# Substitutions in a minibinder against an HNH endonuclease

The target is an HNH endonuclease from Enterobacterales.

Target sequence: MINQHFLHECFEYSNGALIWKERPAHHFKSKRGFNSFNTQFAGKIAGRCNCRGYWQVGLSGHRLLNHRVIWMMFHGDIPQNYEIDHVNHVKGDNRIENLRLVTHMENGKNQSAGKNNKSGFNGVLKSKEGNRWRAFISVNRKKIHLGSFLTKQAAIQARKSAEIKYGYHANHGGLA

Starting minibinder sequence: QSASRRAQRAFQRIQRLVQELYLAEASGDSERAAALREEIREQIREFKELARNADKARFKPQEDFLDGVLEDINQ

Modelled complex:
């Protein structure tokens, strides 16, 4: 089972990188596997960048995203329907301070709100016509439309008010 | 398109070099760290040229990240 404790047995974190530790013998089915893996990988950077710009590492027969592993090492399990996003929009900048927990439904296709959203604010989108701004908030996996506004500031205010009203925890979820 | 792909690959290569630099620094490998700083400076110059020839606005976040790296290694 890949949990926070197991991840700390496998990896050290250093400034956005995962580094293979010498893994304990019980992680392996054989002494040969134990010796082979640790001789080859212990102390070395874990993972490789894929063609989409994300870092991936193989662990226990699974292909894991490095930024998810890093977040889990600091904060524990990622809730279902949540994703880990890069604040500065640089894939592969996996420093913990650049990672945030966000709802999958709120941000769509695992793109940051800033990248698909010219407003730079979560839950605030410019309309297709370009002359209005929409505001949304996700609460308990339900997307709530907060309105359509003539100015960016009005949409932002509506979103911030909704965050207070609904006790929105996506921004605070990362604090735990 | 080809210029954009080259810029993306160049950026990914630099990210790997930066991770290697921080590992070398943490392990006290001063000679490797110095070599990596020089390589990173050169690769950033090449990236900026590639990004300029492709689509400068698309690569703004990457350029901002690399400017931070340069500040760190040029201290």
């Amino acid at each position: 089972m890949i949990n926070q404790h197991f991840l700390h047995e496998c990896f050290e974190y250093s400034n956005g990188a995962l580094i293979w530790k010498e893994r304990p013998a019980h992680h392996f089915k054989s002494k040969r596997g134990f010796n082979s893996f640790n001789t080859q990988f212990a102390g070395k950077i874990a993972g490789r960048c894929n063609c989409r710009g994300y870092w991936q590492v193989g662990l226990s027969g699974h292909r894991l995203l490095n930024h998810r592993v890093i977040w889990m090492m600091f904060h524990g399990d990622i809730p279902q329907n949540y994703e880990i996003d890069h604040v500065n929009h640089v894939k592969g900048d996996n420093r913990i301070e650049n990672l945030r927990l966000v709802t999958h439904m709120e941000n769509g296709k695992n793109q940051s709100a800033g990248k698909n959203n010219k407003s730079g604010f979560n839950g605030v989108l410019k309309s297709k016509e370009g002359n209005r701004w929409r505001a949304f908030i996700s609460v308990n996996r339900k997307k709530i439309h907060l309105g359509s506004f003539l100015t960016k500031q009005a949409a932002i205010q509506a979103r911030k008010s909704a965050e207070i009203k609904y006790g929105y925890h996506a921004n605070h979820g990362g604090l735990a | 398109q080809s210029a954009s792909r080259r810029a993306q690959r160049a950026f990914q290569r630099i990210q790997r070099l930066v991770q290697e630099l921080y590992l070398a620094e943490a392990s006290g490998d001063s000679e490797r760290a110095a070599a990596l700083r020089e390589e990173i400076r050169e690769q950033i110059r090449e990236f900026k040229e590639l990004a300029r020839n492709a689509d400068k606005a698309r690569f703004k976040p990457q350029e901002d990240f690399l400017d931070g790296v340069l500040e760190d290694i040029n201290q």

All structures and binding outcomes here are computational predictions, and none comes from an assay.

1. With Q15W, the binder is predicted to grip the target far worse than the starting design does. Gln15, in the binder's first helix, rests against target Gly92, whereas the tryptophan mutant cannot be placed on the target with any certainty. A glycine lets a neighboring side chain come close to the backbone, so a plausible reading is that the bulky indole ring lacks room. The starting sequence remains the working design.

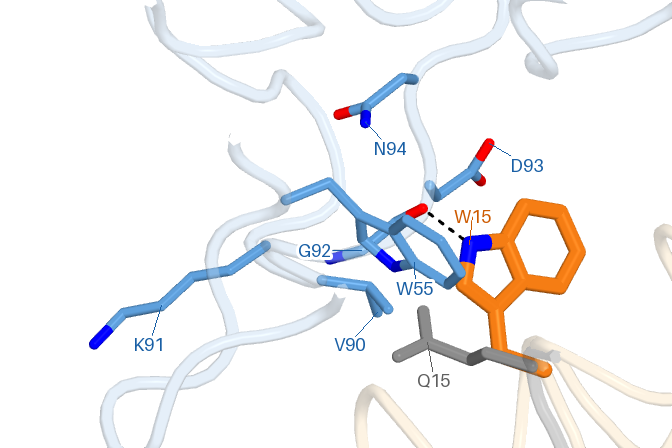
The Q15W site, with the old side chain in gray, the new one in orange, and target residues including Trp55, Val90 and Gly92 in blue. Dashes in these pictures mark polar contacts in a single prediction; the discussion ignores those that don't recur across predictions.

2. If Q19L is made, binding to the target is likely to be better. Binder Gln19, one turn further along the first helix, lies against target Ala17 and Trp55, and leucine keeps both partners. Their methyl group and aromatic ring form a largely nonpolar surface, which probably suits a hydrocarbon better than an amide that must shed water to sit there. Q19L enters the working design.

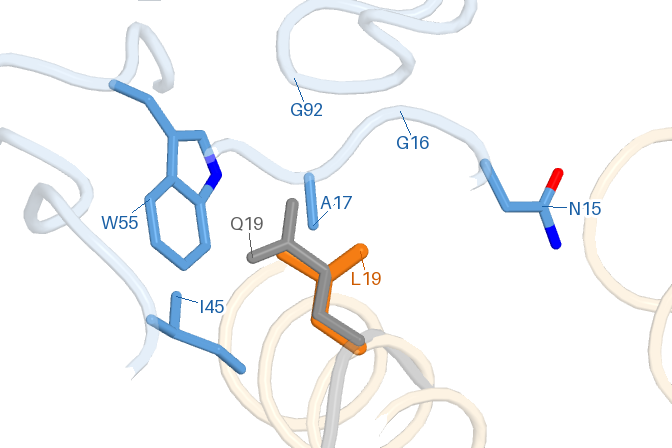
Q19L shown with target Gly16, Ala17, Ile45 and Trp55.

3. Against the working design, L23I is predicted to make a poorer binder. Leu23, also in the first helix, touches target Ile45, while isoleucine reaches both Ile45 and Ile19. Elsewhere, however, binder Arg16 loses its contacts with target Ile45 and Trp55 and its hydrogen bond to the backbone of target Gly47. Branching close to the backbone may change how the helix settles, so that a local gain costs more further along. Leu23 stays.

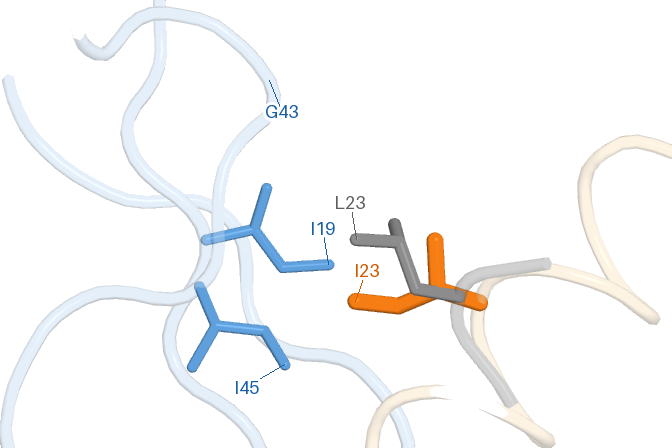
L23I shown with target Ile19, Gly43 and Ile45.

4. F65L pushes predicted binding sharply downward. Phe65, in the binder's third helix, leans on target Asp93. Leucine retains that contact and adds target Val90, but binder Leu23 parts from target Ile45. These modest changes do not readily explain so large a drop. The working design keeps Phe65.

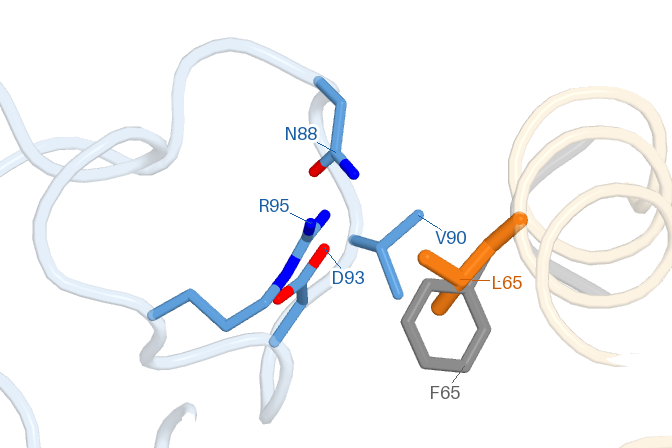
F65L shown with target Asn88, Val90, Asp93 and Arg95.

5. Per the model, binding after L23T moves downward relative to the working design. Where binder Leu23 sits against target Ile45, threonine only grazes Ile19 and Ile45, and binder Glu20 also loses touch with Ile45. A shorter, partly polar side chain probably covers these hydrophobic residues less well, and it shares the early branching of isoleucine. The substitution is dropped.

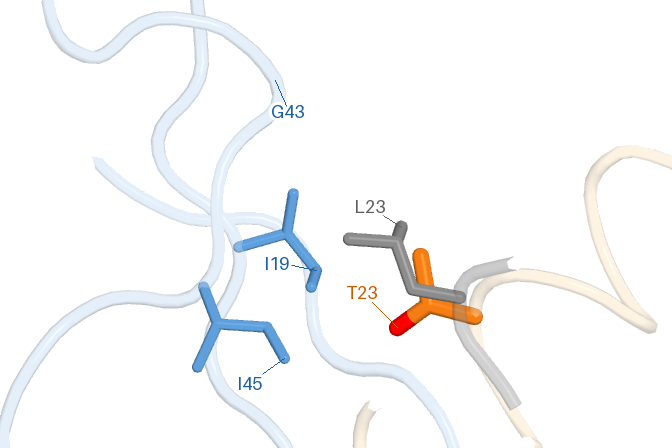
L23T beside target Ile19, Gly43 and Ile45.

6. Judged against the working design, the Y22R mutant's computed hold on the target is firmer. Tyr22, in the binder's first helix, contacts target Asn15. Arginine preserves that contact and adds a hydrogen bond to the Asn15 backbone, a natural role for a long, flexible side chain tipped with donors. It also brings a positive charge near target Arg95, but the new bond appears to outweigh any repulsion. The working design now carries Q19L/Y22R.

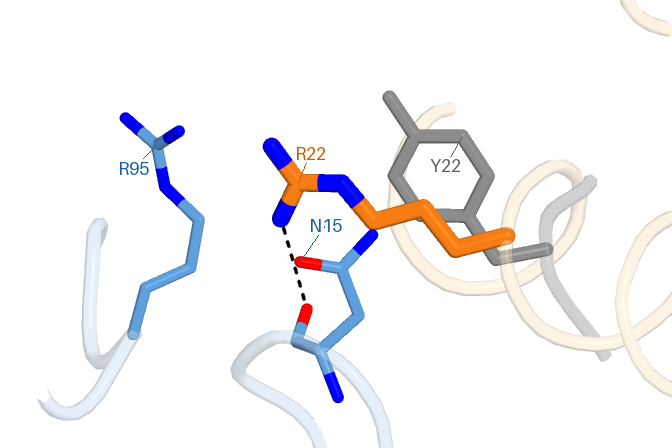
Y22R shown with target Asn15 and Arg95.

7. With Q15L, the binder is expected to grip the target about as well as the working design. Leucine meets target Gly92 just as binder Gln15 does, and finds no new partner. The same exchange helps at binder position 19, but here the contact is with a glycine, which presumably offers little hydrophobic surface to reward it. The substitution is not carried forward.

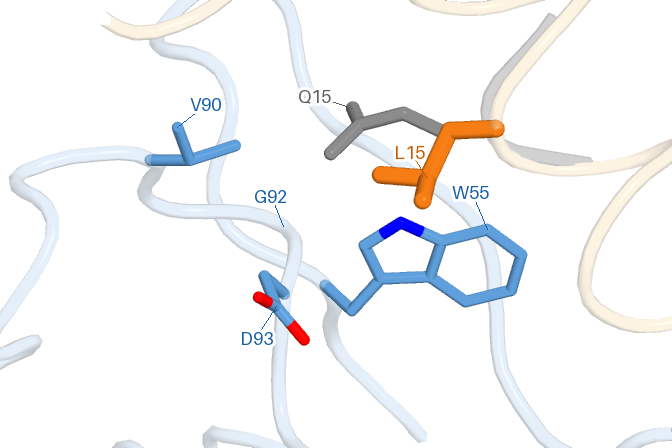
Q15L shown with target Trp55, Val90, Gly92 and Asp93.

8. If L23F is made, binding is predicted to be poorer. In the current working design, binder Leu23 touches both Ile19 and Ile45 of the target, while phenylalanine keeps only Ile19. Both side chains are hydrophobic, so shape is the likelier issue: a flat, rigid ring may fit these branched residues less well than leucine does. Leu23 is retained.

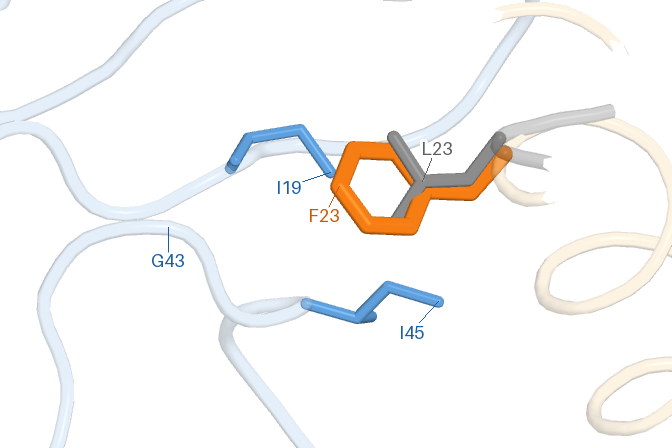
L23F alongside target Ile19, Gly43 and Ile45.

9. Against the working design, Q15N is predicted to yield a better binder. Asparagine keeps glutamine's contact with target Gly92 and adds hydrogen bonds to the Gly92 backbone and to target Trp55. Earlier in the first helix, binder Gln8 gains a hydrogen bond to the backbone of target Cys51. Shortening the side chain by one methylene seems to put the amide where it can pair with the target, something leucine cannot do and tryptophan is probably too large to do. The working design becomes Q15N/Q19L/Y22R.

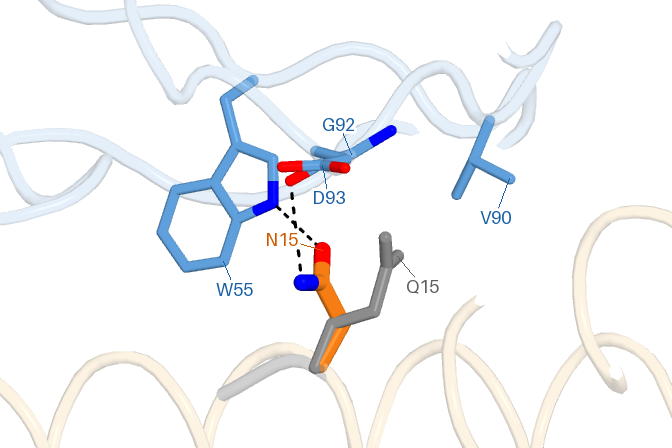
Q15N shown with target Trp55, Val90, Gly92 and Asp93.

10. R22Y, which restores the starting residue, pushes modelled binding downward. Binder Arg22 hydrogen-bonds to the backbone of target Asn15 and lies against both that residue and target Arg95. Tyrosine is left with only the Asn15 contact. Removing the like-charge pair apparently does not repay the lost interactions, and the preference for arginine persists with Q15N present. Arg22 stays.

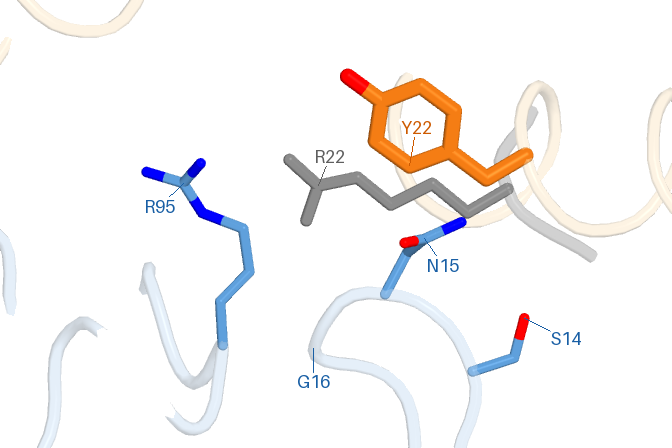
R22Y shown with target Ser14, Asn15, Gly16 and Arg95.

11. Per the model, binding after P61E moves far below that of the working design. Pro61, in the binder's third helix, rests on target His89. Glutamate instead forms a salt bridge with target Lys91, and the binder shifts. Binder Asn15, Leu19 and Leu23 pick up contacts with target Cys49, Ile45 and Ser14, respectively. Meanwhile, binder Gln8 loses its hydrogen bond to target Cys51, and binder Phe11 and Gln12 leave target Val90 and Cys49. The new interactions seem a poor trade for the original seating, and the loss of proline's rigidity may also matter. Pro61 is kept.

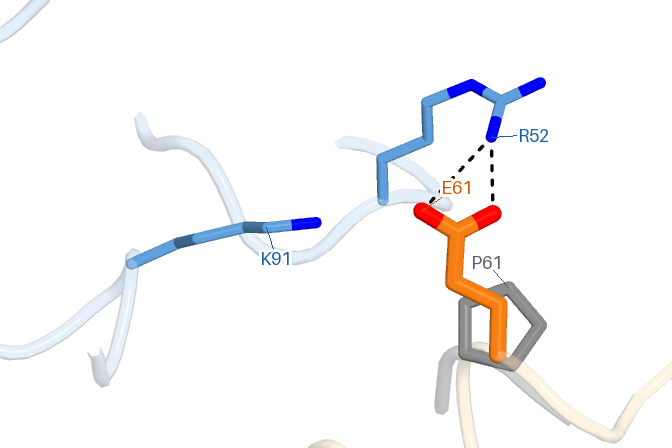
P61E with target Arg52 and Lys91, the old binder laid onto the new pose.

12. Judged against the working design, the E49R mutant's predicted hold is neither firmer nor looser. Position 49 lies in the binder's second helix, where neither glutamate nor arginine makes a lasting contact with the target. That probably explains why even a charge reversal has so little effect. The working design is unchanged.

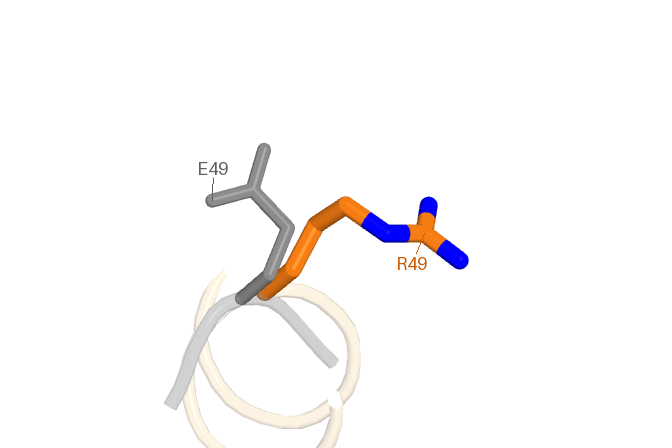
E49R, with no target residue close enough to be drawn.

13. With F65Q, the binder's computed grip on the target stays about the same. In place of the contact between binder Phe65 and target Asp93, glutamine touches target Lys91 and hydrogen-bonds to the backbones of target Arg52 and Lys91. The binder shifts, moving its Phe11 from target Val90 to Gly53. Binder Gln12 trades packing against target Cys49 for a backbone hydrogen bond, binder Asn15 gains contact with Cys49, and binder Gln8 loses its bond to target Cys51. Gains and losses appear to cancel, and Phe65 remains.

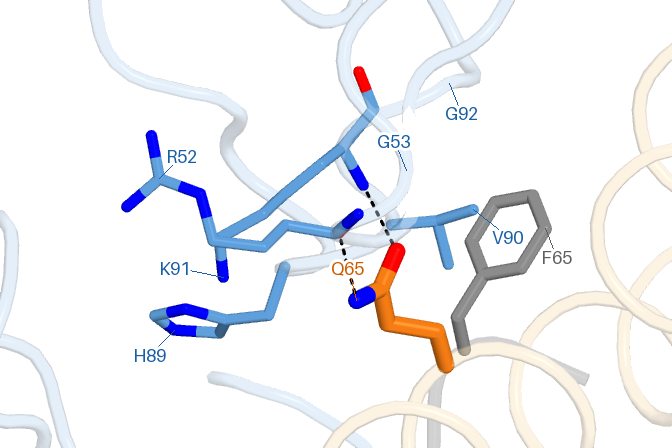
F65Q with target Arg52, Gly53, Val90 and Lys91, the old binder laid onto the new pose.

14. If F65K is made, binding is expected to be far poorer. Binder Phe65 lies against target Asp93, so a lysine might seem well placed for a salt bridge, yet no reliable bound arrangement emerges. Repulsion from nearby target Arg95 is conceivable, but charge cannot explain why leucine also fares badly while glutamine is tolerated. The cause is unresolved, and the substitution is dropped.

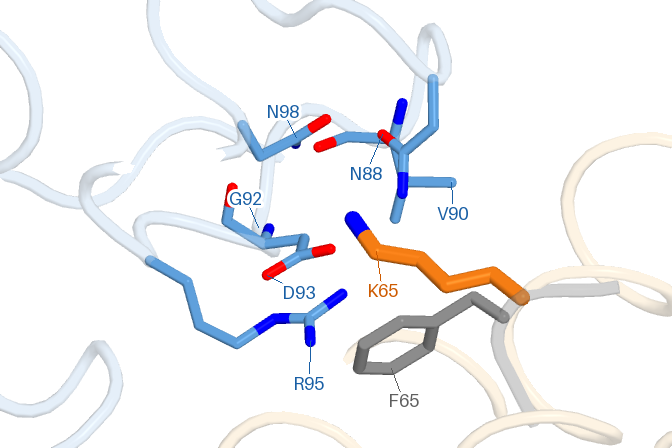
F65K laid onto the earlier design's pose, with target Asn88, Val90, Asp93 and Arg95.

15. Against the working design, L19G is predicted to leave a far poorer binder. Binder Leu19 covers target Ala17 and Trp55, whereas the glycine mutant has no dependable placement on the target. Glycine removes the side chain and also tends to destabilize helices, and either effect could contribute. Together with Q19L, this suggests that the position needs nonpolar bulk. Leu19 stays.

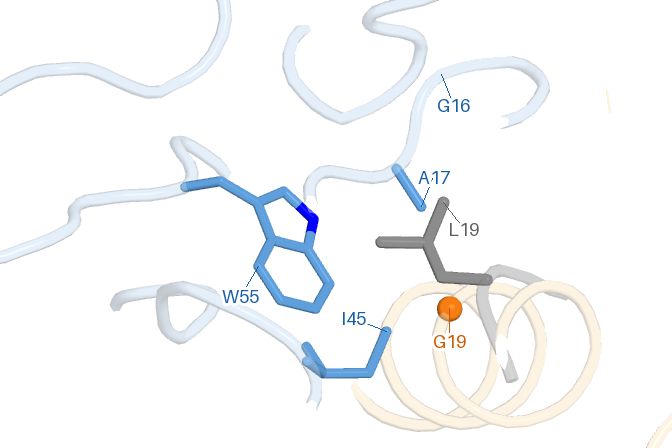
L19G shown with target Gly16, Ala17, Ile45 and Trp55.

The best design overall carries Q15N/Q19L/Y22R. It is predicted to bind far better than the starting design, and its interface is modelled with confidence.

Final sequence: QSASRRAQRAFQRINRLVLELRLAEASGDSERAAALREEIREQIREFKELARNADKARFKPQEDFLDGVLEDINQ

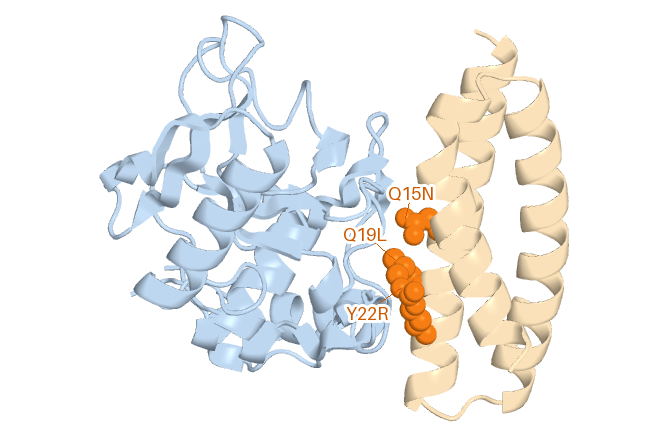
The whole final complex, with the target in pale blue, the binder in pale orange and the Q15N/Q19L/Y22R side chains as orange spheres.

For this target, the predictions favor an interface carried mainly by the binder's first helix. Position 15 does best with a short amide that hydrogen-bonds to target Trp55 and the Gly92 backbone. Position 19 favors a hydrophobic leucine against target Ala17 and Trp55. Position 22 favors arginine, which reaches the backbone of target Asn15 despite the nearby Arg95. At position 23, next to target Ile19, leucine is preferred to isoleucine, threonine and phenylalanine. Binder Gln8, Phe11, Gln12, Arg16 and Glu20 complete this face, though their own preferences are untested.

In the third helix, the predictions support keeping binder Pro61 against target His89 and binder Phe65 against target Asp93, with glutamine a comparable option at 65 in a shifted pose. They weigh most heavily against tryptophan at binder position 15, glycine at 19, glutamate at 61, and leucine or lysine at 65.